# An antibody against a GrpB family protein, edit by edit

Let's begin with a tryptophan. It sat on a helix of our target, a GrpB family protein, and both chains of the starting antibody fragment leaned against it. Every structure and binding outcome here was computed rather than measured.

The target: MRPIRLVDYDPAWPALFQSRSAAIATLLGHPADIHHIGSTSVPGLCAKPKLDIDAVLSSNEARINATEHLKKDGYVFHGDPYGADRWAFTKDEAPYGTRLYLCLSDNPAHRDRVLFRDYLCAHPEMAENYATLKRRLAEEANGDWDHYTGGKSDFVADILRRAFAALT

The starting design: VH: EVQLVQSGAEVKKPGESLKISCKGSGYHFTDIHIGWVRQMPGKGLEWMGIINLYYSLIRYSPSFQGQVTISADKSITTAYLQWSSLKASDTAMYYCARVNYELSWGAADLWGQGTLVTVSS VL: DIVMTQTPLSSPVTLGQPASISCRSSQSLKNWDRIDALSWLQQRPGQPPRLLIYEASYRTSGVPDRFSGSGAGTDFTLKISRVEAEDVGVYYCMQGAPLPHTFGGGTKVEIK

Predicted complex (target, then binder):
Amino acid sequence: MRPIRLVDYDPAWPALFQSRSAAIATLLGHPADIHHIGSTSVPGLCAKPKLDIDAVLSSNEARINATEHLKKDGYVFHGDPYGADRWAFTKDEAPYGTRLYLCLSDNPAHRDRVLFRDYLCAHPEMAENYATLKRRLAEEANGDWDHYTGGKSDFVADILRRAFAALT
Amino acid sequence: EVQLVQSGAEVKKPGESLKISCKGSGYHFTDIHIGWVRQMPGKGLEWMGIINLYYSLIRYSPSFQGQVTISADKSITTAYLQWSSLKASDTAMYYCARVNYELSWGAADLWGQGTLVTVSS
Amino acid sequence: DIVMTQTPLSSPVTLGQPASISCRSSQSLKNWDRIDALSWLQQRPGQPPRLLIYEASYRTSGVPDRFSGSGAGTDFTLKISRVEAEDVGVYYCMQGAPLPHTFGGGTKVEIK
């Protein structure tokens, strides 16, 4: 199994996101809501060394057009690799690469990523628990995919359940 | 342990409907993807489509779009493949497979035992 | 759709001798982490497929060391260093990069 590499939280990540978000907003050619997501969006949380960004567009036509604009600026298009109606792009950049996802309004995978981020940002003790869990699973994941996936999935499901409860 | 268990073999006549199932067991719910694969007698493997069980988002292979319906019941971790009107050319073995996008980048890392569908007049 | 081309179609091999299977894709299979989204499946007679190799070169747990995968981009190879009787079957490459995923046509490995 390929090794899982995690780095400690980098306090430069929020500023890096703001810079990249501004560049992306210009490139898309359409209005978009741009979100910092994933572990790099949660203060104190260890992460894979990539910036994860969701851009929410208003129509499929805007998404298709924005795809061509992004490709002209060195983004590599990967289609919808997870079958979640989130269209994936990457750009190699220093010091961390960008993973950009285009999606439409009301995408449930986008909603869940925002809820997960917001809950962990509001509950630093749970973010610390997740960091500890990820590091432990990365050390124990010697070829046991179901062990690694199961441990993370249980935690993510618990956080989403808590986040939904907090909304009501 | 994690496994995929498919419904039993079917013998049908042209024009009949059919729904076959693929039930997953285990505790990995987030971003679970199940694909359906056809293998015609003596032929290779063909992707028919894939479903994200958690979000019920479906992507069909172009030649199967409109020919079959893929669906899921996430409360019992089950994916379905369904025909409204079978043809003799639908005679084949049908597999379900889990597709992993986190650790093996789109590899089909777990397979059901297969469901043989025979359609004859 | 990405076309996956396997050669040879049939590989009769003397027991204990090596086998080599080629797979070529119509487009690069590299993803955003520069990982080749190429896997190899084995289908023994009368059985469902099983994953042998993922990400071009990593063996799945329980797969013997005599199986090795190599290649990058568009050109990939599966090797069996010493074919055993249990290795008889059909081998497929599969791309997992864009949807829809696609298989190669298969290579039948059999004992002479």
């Amino acid at each position: 199994m390929r090794p899982i590499r995690l780095v400690d939280y980098d306090p430069a990540w929020p500023a890096l996101f703001q810079s990249r978000s501004a560049a992306i907003a210009t490139l898309l050619g359409h209005p978009a809501d741009i979100h910092h997501i994933g572990s790099t969006s949660v203060p104190g949380l260890c992460a894979k060394p990539k910036l994860d960004i969701d851009a929410v567009l208003s129509s499929n036509e805007a998404r298709i057009n924005a795809t061509e604009h992004l490709k002209k600026d060195g983004y590599v298009f990967h289609g919808d690799p997870y079958g979640a109606d989130r269209w994936a792009f990457t750009k190699d950049e220093a010091p961390y690469g960008t993973r950009l996802y285009l999606c439409l309004s009301d995408n449930p995978a986008h909603r869940d990523r925002v809820l997960f981020r917001d809950y962990l940002c509001a509950h630093p003790e749970m973010a610390e628990n997740y960091a500890t869990l990820k590091r432990r699973l990365a050390e124990e994941a010697n070829g046991d995919w179901d062990h690694y996936t199961g441990g993370k999935s249980d935690f993510v499901a618990d956080i989403l359940r808590r986040a939904f409860a907090a909304l009501t | 342990e994690v496994q995929l268990v498919q419904s039993g073999a079917e013998v049908k006549k042209p024009g009949e409907s059919l729904k076959i199932s693929c039930k997953g067991s285990g505790y990995h719910f987030t971003d679970i993807h199940i694909g359906w694969v056809r293998q015609m007698p003596g032929k290779g493997l063909e992707w028919m489509g894939i479903i994200n069980l958690y979000y019920s988002l479906i992507r069909y292979s172009p030649s199967f779009q409109g020919q079959v319906t893929i669906s899921a019941d996430k409360s019992i971790t089950t994916a379905y493949l369904q025909w409204s009107s079978l043809k003799a050319s639908d005679t084949a073995m049908y597999y379900c497979a889990r597709v992993n996008y986190e650790l093996s980048w789109g590899a089909a890392d777990l397979w059901g035992q297969g469901t043989l569908v025979t359609v004859s007049s | 759709d990405i076309v996956m081309t396997q050669t040879p179609l049939s590989s009769p091999v003397t027991l204990g001798q090596p086998a080599s299977i080629s797979c070529r894709s119509s487009q690069s299979l590299k993803n955003w982490d520069r990982i080749d989204a190429l896997s190899w499946l084995q289908q023994r007679p009368g059985q469902p497929p099983r994953l042998l190799i993922y990400e071009a070169s990593y063996r799945t747990s329980g797969v013997p060391d005599r199986f090795s995968g190599s290649g990058a981009g568009t050109d990939f190879t599966l090797k069996i260093s010493r074919v055993e009787a249990e290795d008889v079957g059909v081998y497929y490459c599969m791309q997992g990069a864009p949807l829809p995923h696609t298989f190669g046509g298969g290579t039948k490995v059999e004992i002479k």

Numbering ran sequentially along each chain, with no antibody scheme, making that tryptophan target Trp145.

## Glutamate in place of heavy Phe29

Checked in silico, glutamate at heavy position 29 looked like a downgrade. The CDR-H1 phenylalanine had no steady target contact, and the candidate could not be placed reliably, so contacts offered no explanation. Perhaps the ring supported its own loop. The start remained the running best.

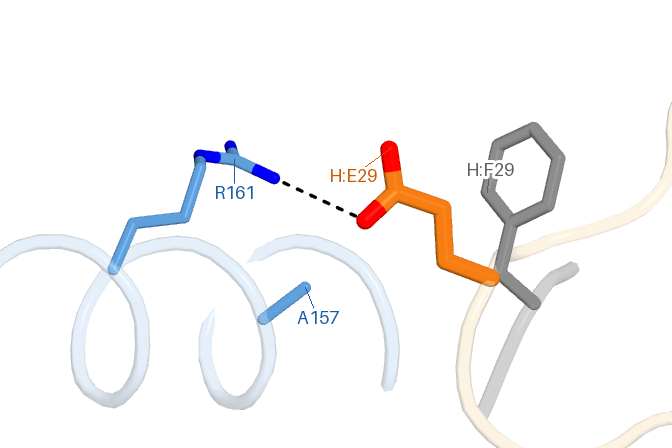
Glutamate (orange) in place of heavy Phe29 (gray), with target Ala157 and Arg161 (blue). Throughout, dashed lines are the polar contacts of just the one model drawn; only those that persist from model to model count as bonds in the text.

## Asparagine in place of heavy Arg59

What asparagine at heavy position 59 did to predicted binding was reduce it. The CDR-H2 arginine had formed salt bridges with target Asp80 and Asp85. A short, neutral amide could not do that, but the new pose was uncertain, and so was the cause. Arginine stayed.

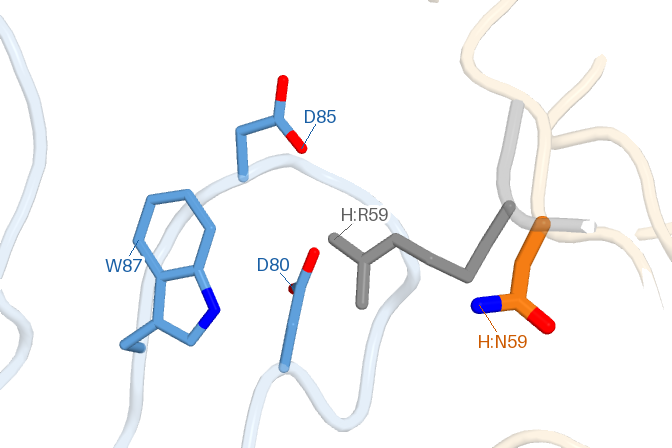
Asparagine in place of heavy Arg59, with target Asp80, Asp85 and Trp87.

## Methionine in place of light Tyr54

Once methionine replaced light Tyr54, the antibody was expected to grip more loosely. This framework tyrosine had rested against target Trp145, and no trustworthy pose emerged without it. A flat ring may have suited the tryptophan better than a flexible chain. The edit was dropped.

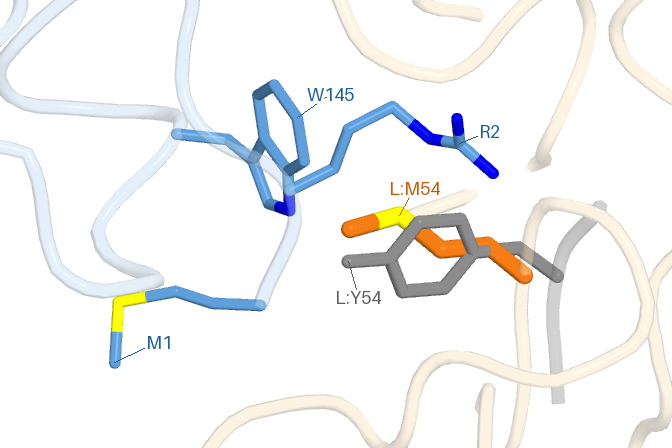
Methionine in place of light Tyr54, with target Met1, Arg2 and Trp145.

## Valine in place of light Trp32

With valine at light position 32, predicted binding rose sharply. The CDR-L1 tryptophan had touched target His78, Pro81, Tyr82, Ala88, Thr90, Arg99 and Tyr101. Valine kept only His78, Thr90 and Arg99, all on strands, while neighboring light Asp33 gained salt bridges to target Lys48 and Arg99.

Why would less contact help? Plausibly the bulky ring had kept those charges apart. This candidate became the running best.

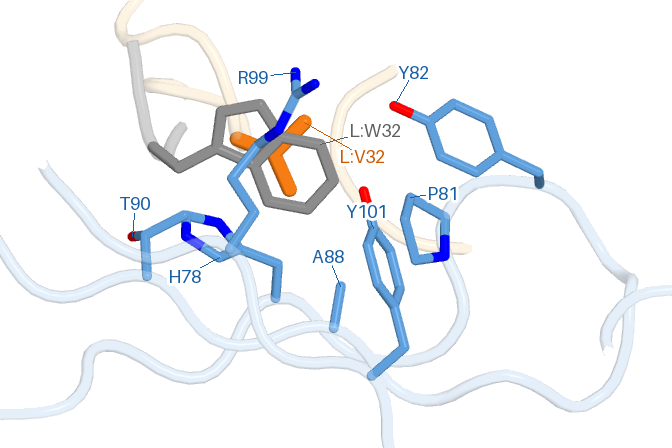
Valine in place of light Trp32, with target His78, Tyr82, Thr90 and Arg99.

## Tyrosine in place of heavy Ile32

The candidate with tyrosine at heavy position 32 looked like a better binder in the prediction. Isoleucine, in CDR-H1, had made no lasting contact. Tyrosine hydrogen-bonded to target Asp146, and heavy Asp31 settled against target Thr149. Reaching that helix with a hydroxyl apparently outweighed losses elsewhere, including the bridge from light Asp33 to target Lys48. The edit was kept.

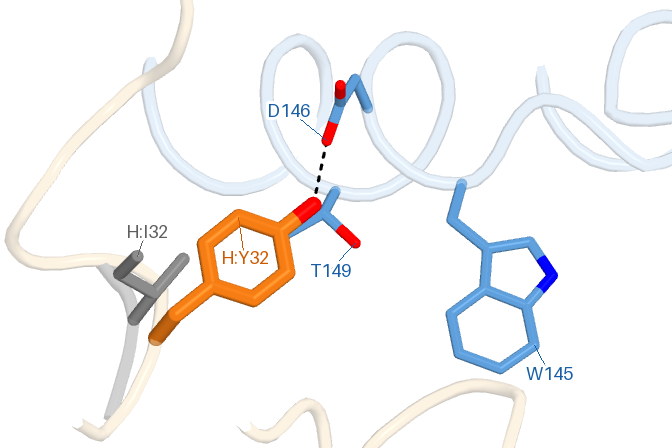
Tyrosine in place of heavy Ile32, with target Trp145, Asp146 and Thr149.

## Isoleucine in place of heavy Leu103

Consider isoleucine at heavy position 103, which left computed binding about where it was. Like leucine, it lay against target Trp145 and Tyr148 from CDR-H3, and it also reached target Met1. These similar hydrophobic side chains seemed interchangeable, and leucine stayed.

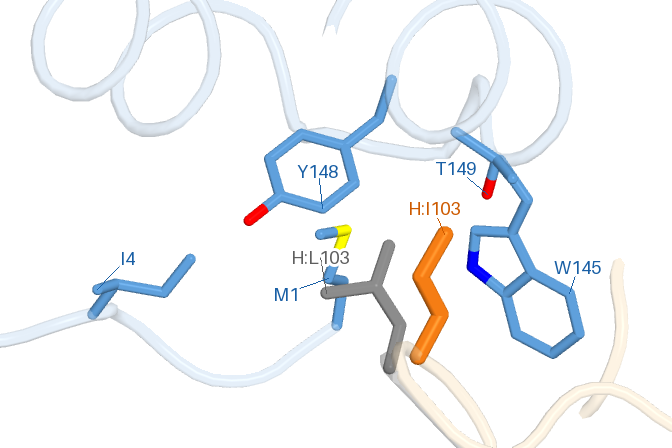
Isoleucine in place of heavy Leu103, with target Met1, Trp145 and Tyr148.

## Aspartate in place of heavy Tyr55, glycine in place of heavy Tyr101, aspartate in place of light Arg34

Modelled together, heavy Asp55, heavy Gly101 and light Asp34 looked like a severe downgrade. Heavy Tyr55 had covered target Pro108 and Ala109 and hydrogen-bonded to Asp112; aspartate left that helix and merely grazed target Gly83 and Ala84. Glycine gave up most of the packing on target Tyr82. Light Asp34 exchanged a salt bridge with target Asp92 for one with Lys50.

Losing the rings was a plausible cost, but this candidate alone could not assign blame. It was set aside.

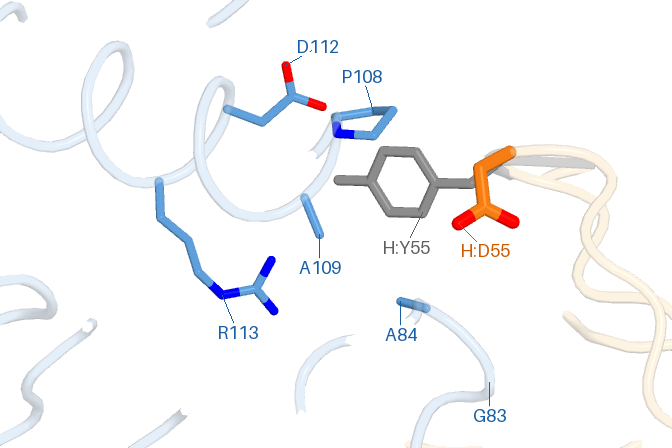
Aspartate in place of heavy Tyr55, with target Pro108, Ala109 and Asp112.

## Tyrosine in place of light Asp33

What tyrosine at light position 33 did was lower predicted binding. The CDR-L1 aspartate had paired with target Lys50 and Arg99, whereas tyrosine only leaned on Arg99. This basic patch seemed to prefer charge to bulk, and aspartate stayed.

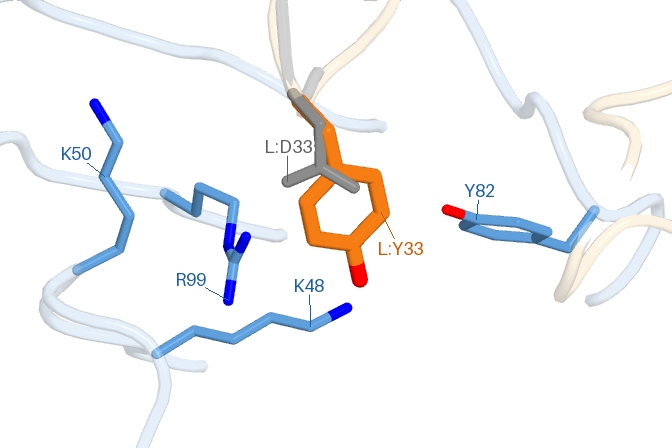
Tyrosine in place of light Asp33, with target Lys48, Lys50 and Arg99.

## Aspartate in place of light Arg34

Once aspartate replaced light Arg34 as the sole edit, the antibody was predicted to grip more tightly. The salt bridge again moved from target Asp92 to Lys50, and light Asp33 regained target Lys48. Attraction to the lysines probably outweighed the like charge of nearby Asp92.

The edit was carried forward, and it suggested that the earlier combination had suffered from one or both heavy-chain edits.

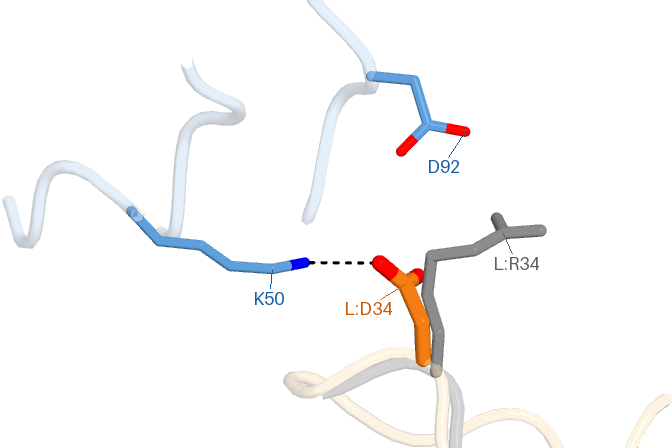
Aspartate in place of light Arg34, with target Lys50 and Asp92.

## Lysine in place of heavy His28, serine in place of heavy Trp105, methionine in place of light Pro98

With heavy Lys28, heavy Ser105 and light Met98 installed, computed binding rose. Where histidine had rested on target Gly150, lysine hydrogen-bonded to Ser153 and paired with acidic Asp154. Serine surrendered the tryptophan's contact with target Tyr82 and just brushed Arg2. In CDR-L3, methionine settled onto target His78, which proline had scarcely reached.

No edit was isolated, so none could claim the credit. All three entered the running best.

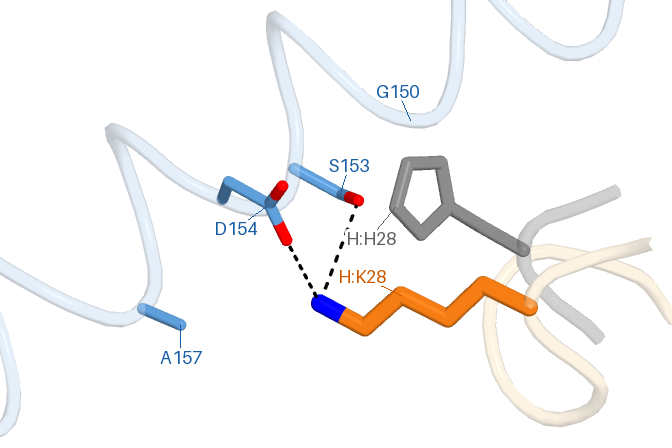
Lysine in place of heavy His28, with target Gly150, Ser153 and Asp154.

## Arginine in place of heavy Tyr101

As modelled, the candidate with heavy Arg101 looked like neither a better nor a worse binder. Packing against target Tyr82 faded and the pose shifted. CDR-H2 gained contacts along target Gly83 to Asp85, while heavy Lys28 lost its polar partners. Those changes may have cancelled out. Tyrosine stayed.

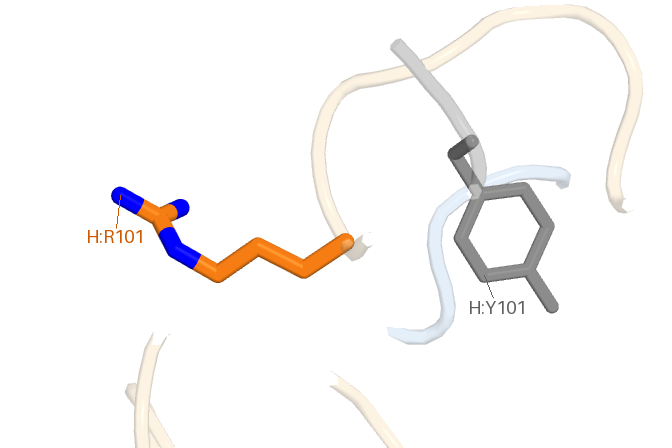
Arginine in place of heavy Tyr101, with the old binder laid onto the new pose and no target residue near enough to draw.

## Glycine in place of heavy Leu103

Now consider glycine at heavy position 103, which hardly moved predicted binding. It lost leucine's contact with target Tyr148 and only skimmed Trp145, while heavy Tyr101 gained a hydrogen bond to the backbone of target Pro81. Either leucine contributed little or the loop compensated. The edit was not kept.

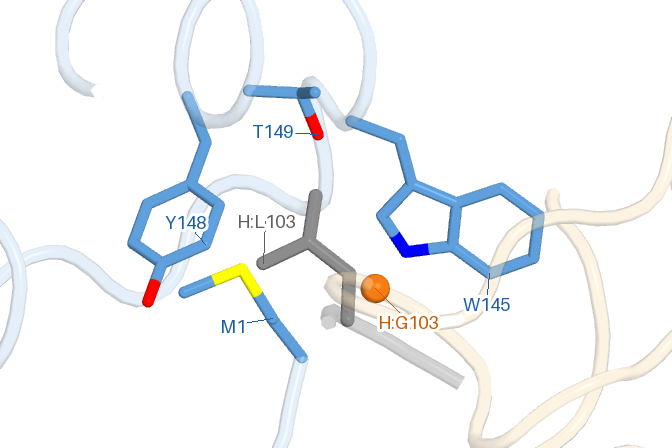
Glycine in place of heavy Leu103, with target Trp145 and Tyr148.

## Histidine in place of heavy Arg59

Checked in silico, histidine at heavy position 59 looked like a wash. The bridges to target Asp80 and Asp85 vanished, and histidine found no steady partner. So those bridges seemed dispensable, at least here. Asparagine had been tried in an earlier design, and the contacts did not explain the difference. Arginine remained.

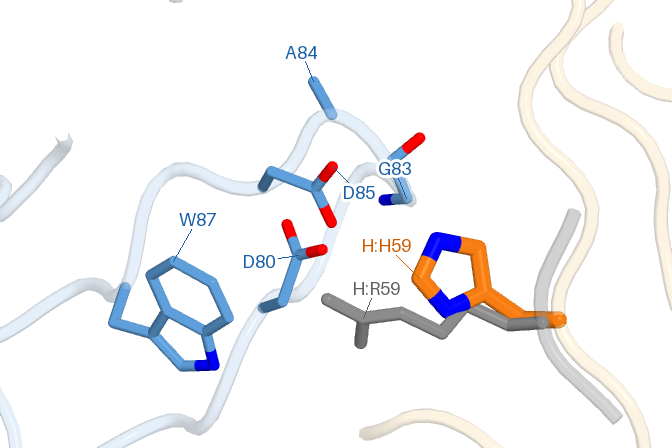
Histidine in place of heavy Arg59, with target Asp80 and Asp85.

## Phenylalanine in place of heavy Tyr55

What phenylalanine at heavy position 55 did to predicted binding was essentially nothing. The ring still covered target Pro108 and Ala109, although the contact and hydrogen bond with Asp112 were gone. The hydroxyl therefore appeared optional. The running best kept its tyrosine.

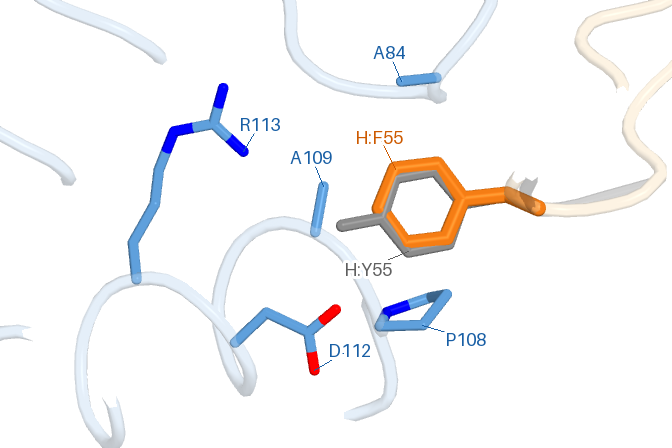
Phenylalanine in place of heavy Tyr55, with target Pro108, Ala109 and Asp112.

## What the predictions favored

The best design overall carried heavy Lys28, Tyr32 and Ser105 with light Val32, Asp34 and Met98. It was predicted to bind far better than the start, with a confidently modelled interface.

Its sequence: VH: EVQLVQSGAEVKKPGESLKISCKGSGYKFTDYHIGWVRQMPGKGLEWMGIINLYYSLIRYSPSFQGQVTISADKSITTAYLQWSSLKASDTAMYYCARVNYELSSGAADLWGQGTLVTVSS VL: DIVMTQTPLSSPVTLGQPASISCRSSQSLKNVDDIDALSWLQQRPGQPPRLLIYEASYRTSGVPDRFSGSGAGTDFTLKISRVEAEDVGVYYCMQGAMLPHTFGGGTKVEIK

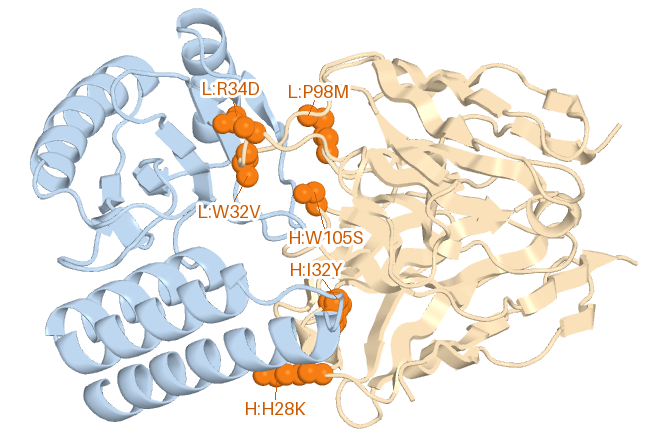
The whole final complex, with the target pale blue, the binder pale orange and side chains that differ from the start as orange spheres.

So what did this target want? In CDR-L1, the predictions favored compact valine at light 32, followed by aspartates facing target Lys48, Lys50 and Arg99. Along the helix bearing target Trp145, they favored tyrosine at light 54 and another at heavy 32, reaching target Asp146. Heavy Lys28, heavy Ser105 and light Met98 were favored only as a group.

There was room to vary, too. Heavy 55 accepted either ring against target Pro108 and Ala109, heavy 101 accepted arginine, and heavy 103 tolerated even glycine.

What the predictions advised against was tryptophan at light 32, trading light Asp33's charge for a ring, methionine at light 54, glutamate at heavy 29, asparagine at heavy 59 and, most likely, stripping the rings from heavy 55 and 101 together.